# Reading a nanobody interface on thioredoxin

The target was a thioredoxin from an unclassified Armatimonadota bacterium, possibly one domain of a longer protein: MSNPIIQLTTANFKSEVLDNETPILIDFWAPWCGPCRAMKPILAEVAETVAGKARIAQLNVDDEPEIASIFGISSIPTCYLMKGNRALTSFTGVLPPGEVASRILAKVDTV

The starting binder was a nanobody of 122 residues: QVQLQESGGGLVQAGGSLRLSCAAAGRTDGIKAVGWFRQAPGKEREFVGTMWFSDGSTYYADSVKGRFIISRDNAKNTVYLQMNSLKPEDTAVYYCAAIASDDPDVLFTFYWGQGTQVTVSS

The predicted pose of the binder on its target:
Amino acid sequence: MSNPIIQLTTANFKSEVLDNETPILIDFWAPWCGPCRAMKPILAEVAETVAGKARIAQLNVDDEPEIASIFGISSIPTCYLMKGNRALTSFTGVLPPGEVASRILAKVDTV
Amino acid sequence: QVQLQESGGGLVQAGGSLRLSCAAAGRTDGIKAVGWFRQAPGKEREFVGTMWFSDGSTYYADSVKGRFIISRDNAKNTVYLQMNSLKPEDTAVYYCAAIASDDPDVLFTFYWGQGTQVTVSS
């Protein structure tokens, strides 16, 4: 199984997200954010669970403030599930891996 | 659906100014934000700035901060990019983009315009 966590930047955002119809969960985080660090192992587990249906990505809001601004990010961690140019759902805060995976899978089949 | 059309591009001397327009048509009542991007030949598309309609707040890329100003005319469903103190490095195709809540099944949809060429000669 290969569903590596994608590191999003301003440079690759369009090609990886907007121009790609495979759903992608984007974790908006920063190194100074304690709860954000808990998300990495959670997302690794989620990536295995949703392999073949959705991709997992992270975006460092300190390095990519332009993208964070577009999404209106006001607190972190915040996740958005995108499919192509559509934002399907979002959540703020740390959630258990099963809950994160459930939220992704609930939206993958409806759109 | 939302359609975006940019206009106002052209050739300008370094140090000069241009004002770009982004006209929105279709289901425009759901537009939440408009942003500007640009793409120079052989380069990836880069962010210029955004404006959120709820409070008029703006955010600009460092390379244009202080020189470019985003403004809005609600009556015409049009957003502007005023570009001052232009440099040859600003040469690019400029695209407007919008985030709109026009589909009840999603949080928002991201739309792109067609692009307008800006050329800054030295």
């Amino acid at each position: 199984m290969s569903n590596p966590i994608i590191q999003l930047t301003t440079a690759n955002f369009k090609s990886e997200v907007l121009d790609n119809e495979t759903p992608i969960l984007i974790d908006f985080w920063a190194p100074w954010c304690g709860p954000c660090r808990a998300m990495k192992p959670i997302l690794a587990e989620v990536a295995e669970t949703v392999a073949g249906k959705a991709r997992i990505a992270q975006l460092n809001v300190d390095d990519e403030p332009e993208i964070a601004s577009i999404f209106g990010i006001s607190s972190i961690p915040t996740c958005y599930l995108m499919k192509g140019n559509r934002a399907l759902t979002s959540f703020t805060g740390v959630l258990p891996p099963g809950e994160v995976a459930s939220r992704i899978l609930a939206k993958v089949d409806t759109v | 659906q939302v359609q975006l059309q940019e206009s106002g591009g052209g050739l300008v001397q370094a140090g000069g100014s241009l004002r770009l327009s982004c006209a929105a048509a279709g289901r425009t009542d759901g537009i939440k934000a408009v942003g500007w991007f640009r793409q120079a030949p052989g380069k990836e598309r880069e962010f210029v700035g955004t404006m959120w309609f709820s409070d008029g707040s703006t955010y600009y890329a460092d390379s244009v901060k202080g020189r470019f100003i985003i403004s809005r005319d609600n009556a015409k469903n049009t957003v502007y990019l005023q570009m001052n103190s232009l440099k040859p490095e600003d040469t690019a195709v400029y695209y407007c983009a919008a985030i709109a809540s026009d589909d009840p099944d999603v949080l928002f949809t991201f739309y792109w315009g067609q692009g307008t060429q800006v050329t800054v000669s030295s």

The site combined a helical surface of the target, including K14, L18, E66, S69 and I70, with a strand running from R86 to S90. The nanobody's CDR2 and framework faced the helices, while CDR3 lay along the strand. Numbering is sequential along each chain and follows no antibody scheme.

All structures and outcomes here were computed, and none was tested by experiment. Each design was built on and compared with the reference, the best design up to that point.

## CDR3 along the target strand

The first design combined D103S and F110Y. The binder's D103 had formed a salt bridge with target R86, while F110 touched target L18 and I70 and hydrogen-bonded to N85 through its backbone. Predicted affinity decreased sharply. The complex could not be modelled reliably, so the lost charge, the added hydroxyl or both could have been responsible.

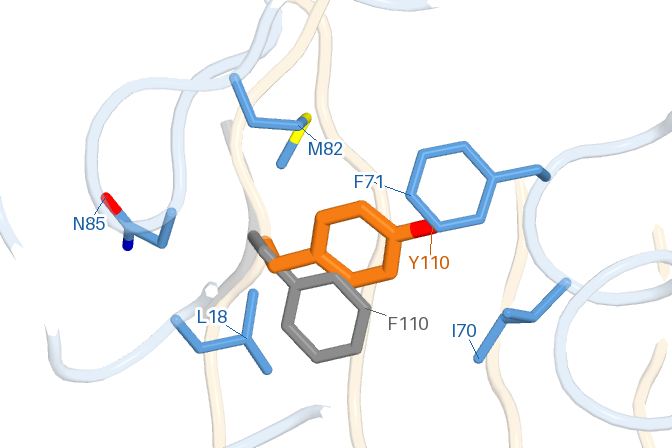
F110Y beside target L18, I70, F71 and N85, with the old side chain gray, the new one orange and the target's residues blue. Only one of the repeated predictions is pictured each time, with dashes for its possible hydrogen bonds; the text counts only contacts that most of the models share.

V106G removed a side chain that had rested against target R86. This design ranked worse. The glycine only grazed target A87 and L88, and elsewhere the binder's W52 gained target F71 while E44 lost target A11. Glycine probably cost both nonpolar contact and loop rigidity.

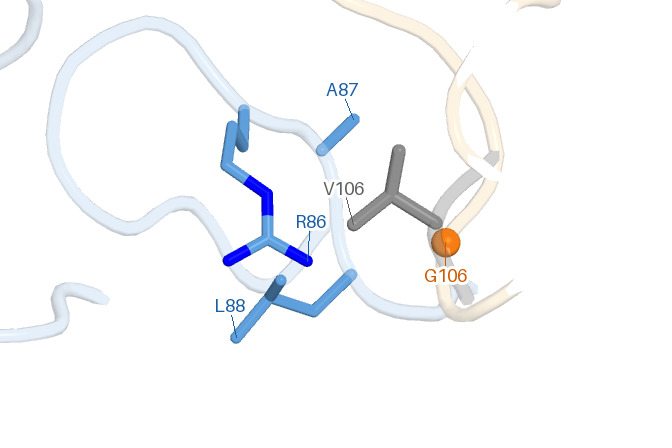
V106G with target R86, A87 and L88.

Next came V106T with F108Y. Besides the valine's contact with target R86, this involved F108, which sat against target F71, Y80 and A87 and shared a backbone hydrogen bond with A87. The pair was expected to reduce affinity greatly. No dependable binding arrangement emerged. Both substitutions put a hydroxyl on a nonpolar side chain, a plausible cost that could not be assigned to either alone.

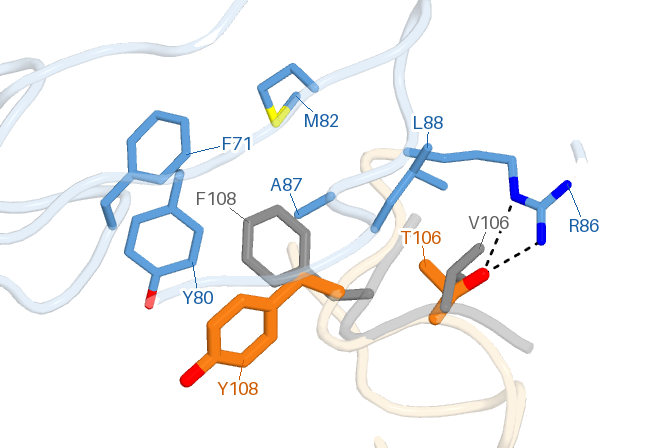
F108Y and V106T among target F71, Y80, R86, A87 and L88.

## CDR2 at the helix end

W52Q replaced a tryptophan that hydrogen-bonded to the backbone of target S69 and leaned on G72. The substitution was predicted to boost binding, and this design became the reference. Glutamine kept the hydrogen bond and gave up the G72 contact. A slim, neutral amide may suit the exposed backbone carbonyls at a helix end better than a bulky ring does.

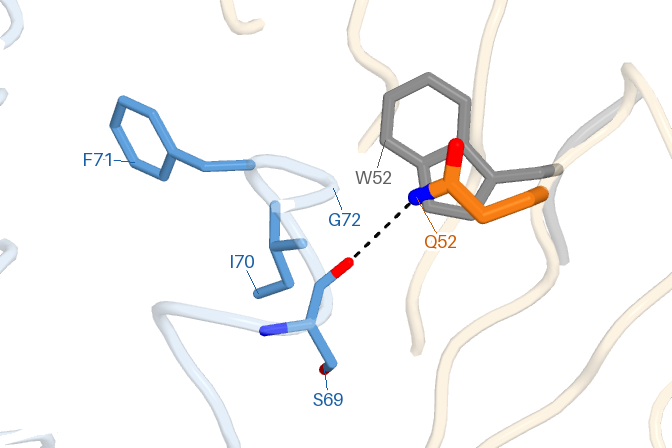
W52Q near target S69, I70, F71 and G72.

## CDR3 between strand and helices

L107V and F110W were made together. The binder's L107 had spread across target Y80 and A87 through S90, and F110 had met L18, I70 and N85. Predicted affinity increased, and both were carried forward.

Valine touched only target A87 and T89 but kept the backbone hydrogen bond to A87. Tryptophan preserved the old contacts and added target F13 and F71, although the binder's T109 slipped off N85. The larger ring may have filled this hydrophobic patch better, and valine's preference for strand geometry may have helped. The pairing left their contributions unresolved.

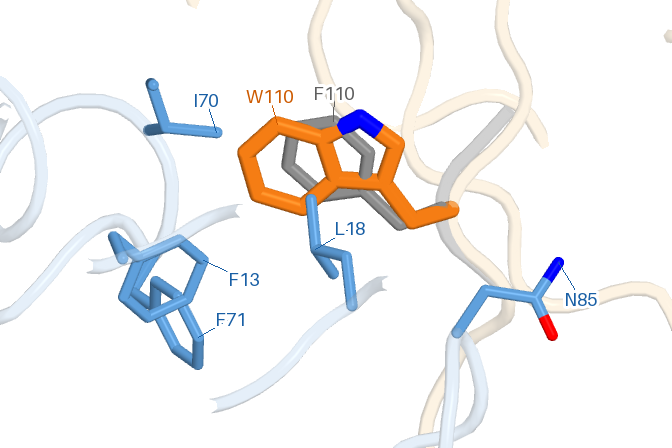
F110W with target F13, L18, I70, F71 and N85.

## Around target S69

A33K, in CDR1, was paired with D103S. The alanine had only brushed target I70, and the aspartate held the salt bridge to R86. The result was expected to be a weaker binder. K33 touched target I70 and hydrogen-bonded to the backbone of S69, but the binder's Q52 lost its bonds to the backbone of S69 and I70, both present in the reference. S103 found no steady partner, while E44 regained target A11. Displacing the glutamine, losing the salt bridge or both could explain the decline.

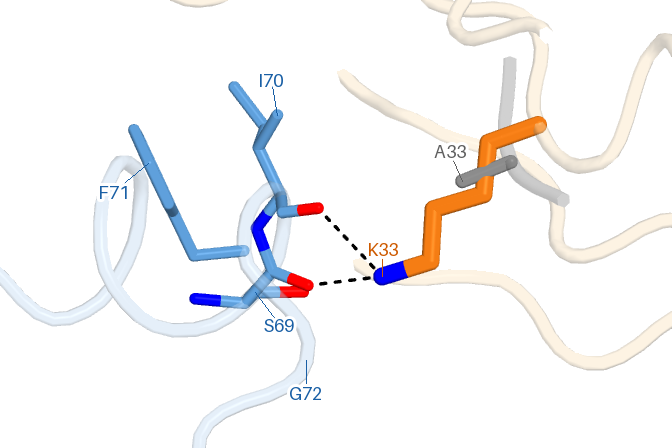
A33K beside target S69, I70, F71 and G72.

T50K lengthened a CDR2 residue that lay against target I70 in the reference. It was predicted to diminish binding. The lysine touched and hydrogen-bonded to target S69, and the binder's T109 recovered its contact with N85, but Q52 again lost its bonds to the target backbone. A long, charged neighbor seemed to disrupt more than it supplied.

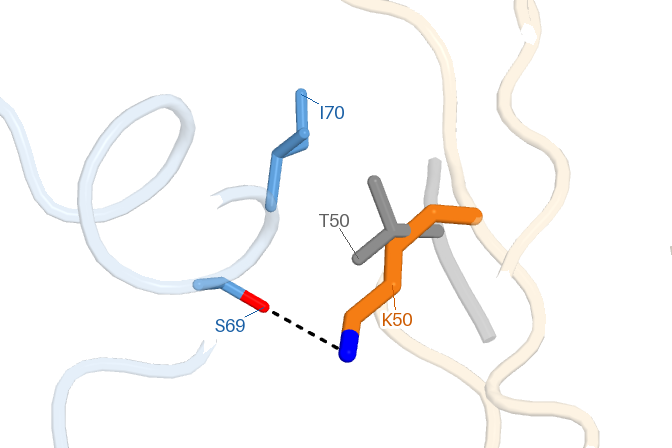
T50K with target S69 and I70.

Y59T changed the CDR2 tyrosine covering target P65, E66 and S69. The design ranked worse. Threonine reached the same residues and even added a hydrogen bond to S69, so the contacts alone did not explain this. The ring's broad surface may have been worth more than an exposed hydrogen bond.

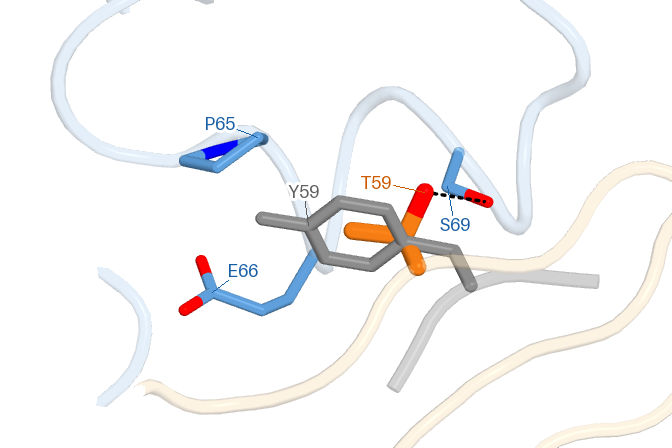
Y59T against target P65, E66 and S69.

## The nonpolar side chains of CDR3

I99L and V106I altered binder residues touching target I70 and R86, respectively. The combination was expected to enhance affinity and became the new reference. L99 stayed on I70, while I106 reached target L88 as well as R86. Isoleucine's extra carbon plausibly covered more of the strand, though leucine's different branching could also have improved the fit.

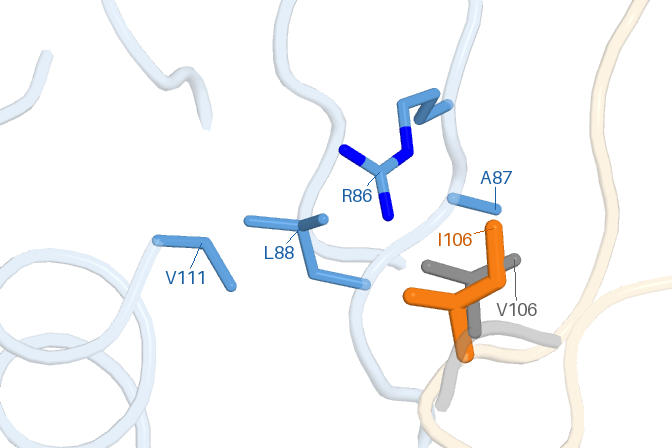
V106I with target R86, A87, L88 and V111.

V107L and W110F restored two starting residues. In the reference, V107 touched target A87 and T89, and W110 met F13, L18, I70 and N85. Predicted affinity fell steeply. Leucine regained target Y80, L88 and S90, phenylalanine lost F13, and the binder's T50 traded close packing against target S69 for a hydrogen bond. The leucine's wider reach did not rescue the design, supporting the valine and tryptophan as a pair.

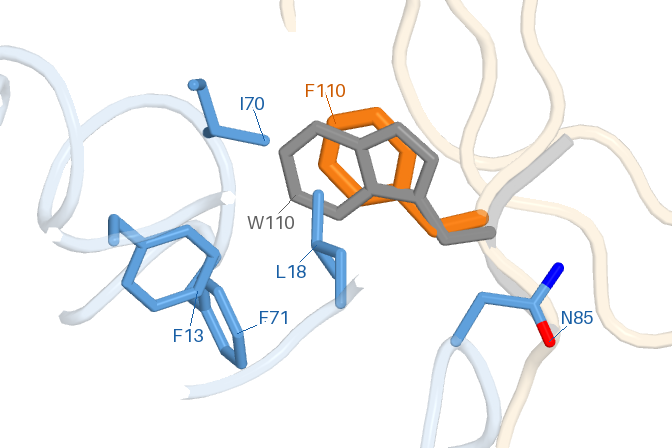
W110F amid target F13, L18, I70, F71 and N85.

T109S trimmed a binder residue that only skimmed target N85 and R86. Predicted affinity was essentially unchanged, and the reference kept its threonine. Serine made the same marginal contacts, suggesting that the missing methyl group had done little at the interface.

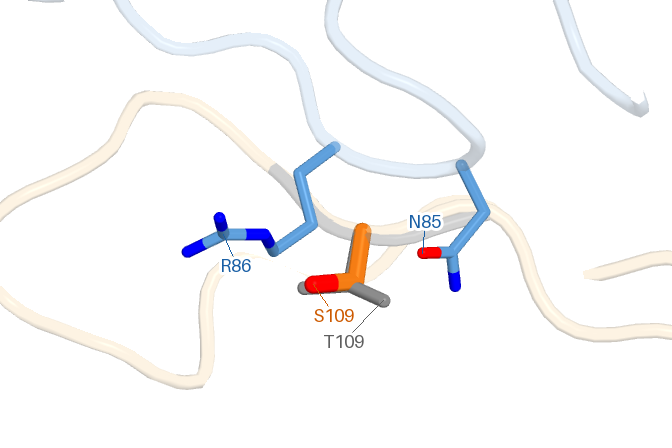
T109S next to target N85 and R86.

L99V and I106V shortened the side chains lying against target I70 and against R86 and L88, respectively. This was expected to be a much weaker binder. Both valines retained those partners, but the binder's F37 lost target I70, and Q52 lost its bond to that residue's backbone. T109 picked up target N85. Smaller side chains may have loosened the fit around I70 and along the strand.

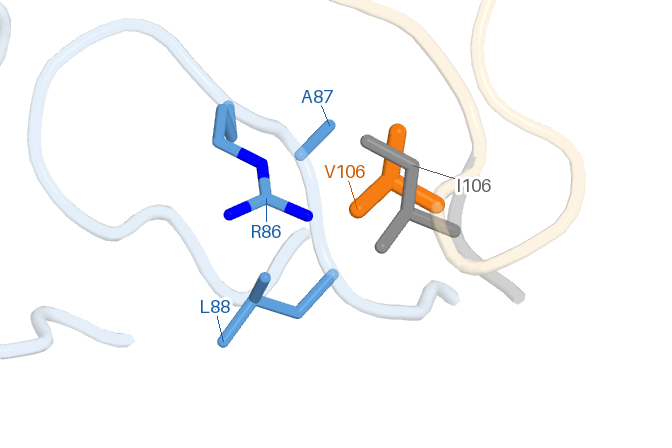
I106V alongside target R86, A87 and L88.

## Both sides of target I70

Q52R was combined with W110F. The glutamine had bonded to the backbone of target S69 and I70, and the tryptophan had reached across L18, I70 and N85 to F13. The design ranked far worse. Arginine made only glancing contact with target G72, and phenylalanine again fell short of F13. Polar and nonpolar interactions vanished together, so either loss could have dominated.

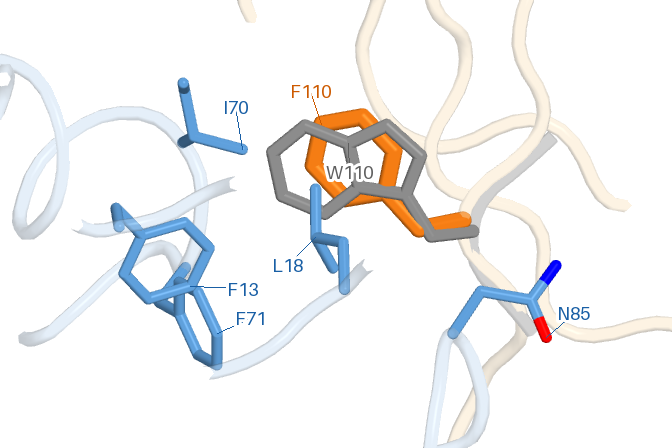
W110F in the design carrying Q52R, with target F13, L18, I70, F71 and N85.

L99Y and I106V revisited the binder residues facing target I70 and the R86–L88 stretch. The pair was predicted to diminish binding substantially. Tyrosine still touched I70, but valine lost L88, and the binder's W112 came away from target K14. The ring may have crowded its neighbors, although the shorter residue at 106 was an equally possible cause.

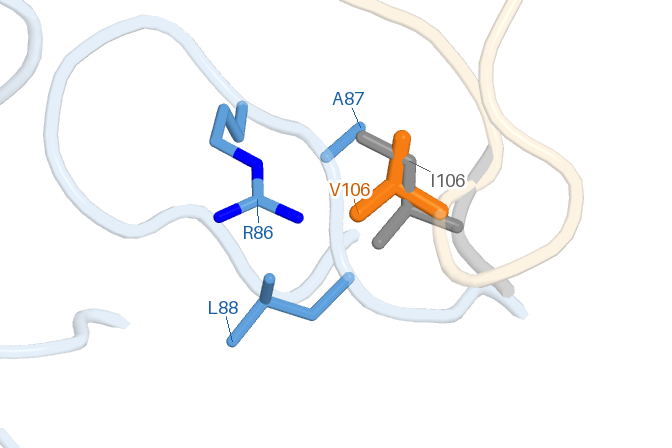
I106V in the design carrying L99Y, with target R86, A87 and L88.

## The pocket beside target Y80

F108Y was then tried alone. In the reference, the binder's phenylalanine nestled among target F71, Y80, M82 and A87. Predicted affinity decreased dramatically. Tyrosine kept the backbone hydrogen bond to A87 but packed only against Y80. The binder's I106 also lost target L88, while L99 gained F71. The snug, nonpolar pocket probably could not accommodate a hydroxyl, which may also help explain the earlier result for V106T with F108Y.

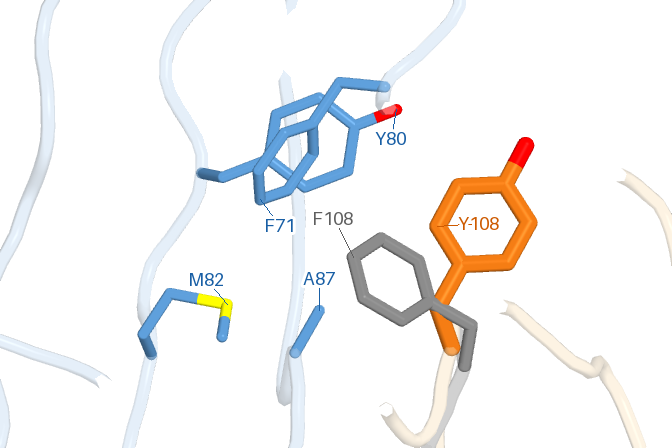
F108Y with target F71, Y80, M82 and A87.

F108V and W110Y changed both that pocket residue and the tryptophan touching target F13, L18, I70 and N85. This design ranked worse, and the nanobody was modelled in a different pose. V108 met target C33, P35 and I76, with a backbone hydrogen bond to I76. Y110 touched target W32, V61 and I76 and hydrogen-bonded to W32, D62 and, through the backbone, S74. Altering both aromatics may have removed the fit that favored the original site.

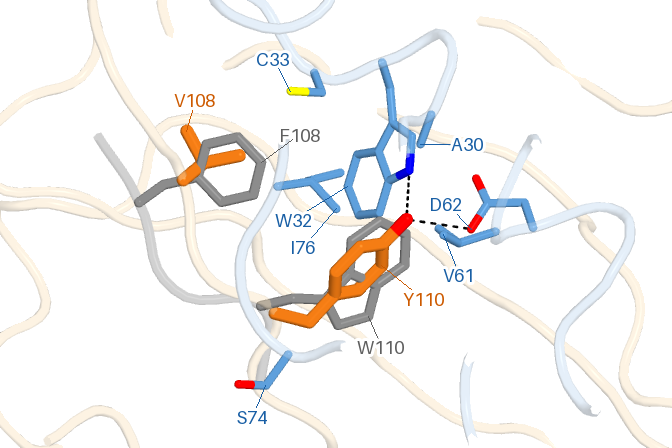
W110Y and F108V, with the old binder laid onto the new pose, near target W32, C33, V61, D62, S74 and I76.

## The whole interface

The best design overall carried W52Q, I99L, V106I, L107V and F110W. It ranked far better than the starting nanobody, and its interface was predicted with confidence.

Its sequence was: QVQLQESGGGLVQAGGSLRLSCAAAGRTDGIKAVGWFRQAPGKEREFVGTMQFSDGSTYYADSVKGRFIISRDNAKNTVYLQMNSLKPEDTAVYYCAALASDDPDIVFTWYWGQGTQVTVSS

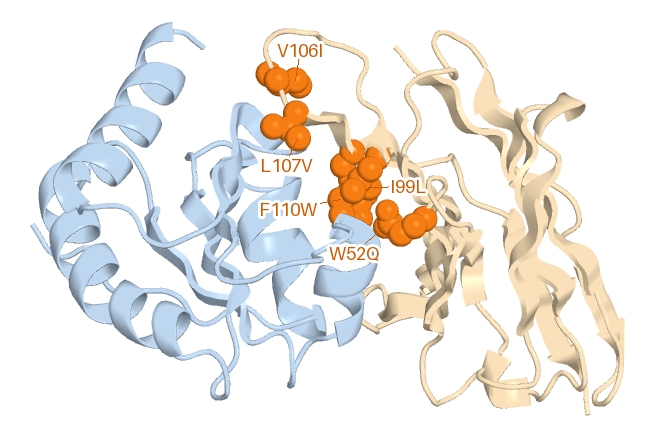
The final complex, with the target pale blue, the binder pale orange and the side chains that differ from the start as orange spheres.

The predictions favored a CDR3 that hydrogen-bonded, backbone to backbone, with target N85 and A87 while covering the neighboring hydrophobic surface. The clearest preference was for phenylalanine at binder position 108, among target F71, Y80, M82 and A87. Tryptophan at 110 with valine at 107, and leucine at 99 with isoleucine at 106, were favored as pairs. D103 retained its salt bridge to target R86, though its value was never isolated, and position 109 tolerated serine or threonine.

At the helix, the models preferred a neutral glutamine at binder position 52 for the backbone of target S69 and I70, a compact threonine at 50, and a broad tyrosine at 59 over target P65 and E66. They argued against a hydroxyl on the ring at 108, glycine at 106, and long, positively charged side chains near target S69 that came at the expense of the glutamine's hydrogen bonds.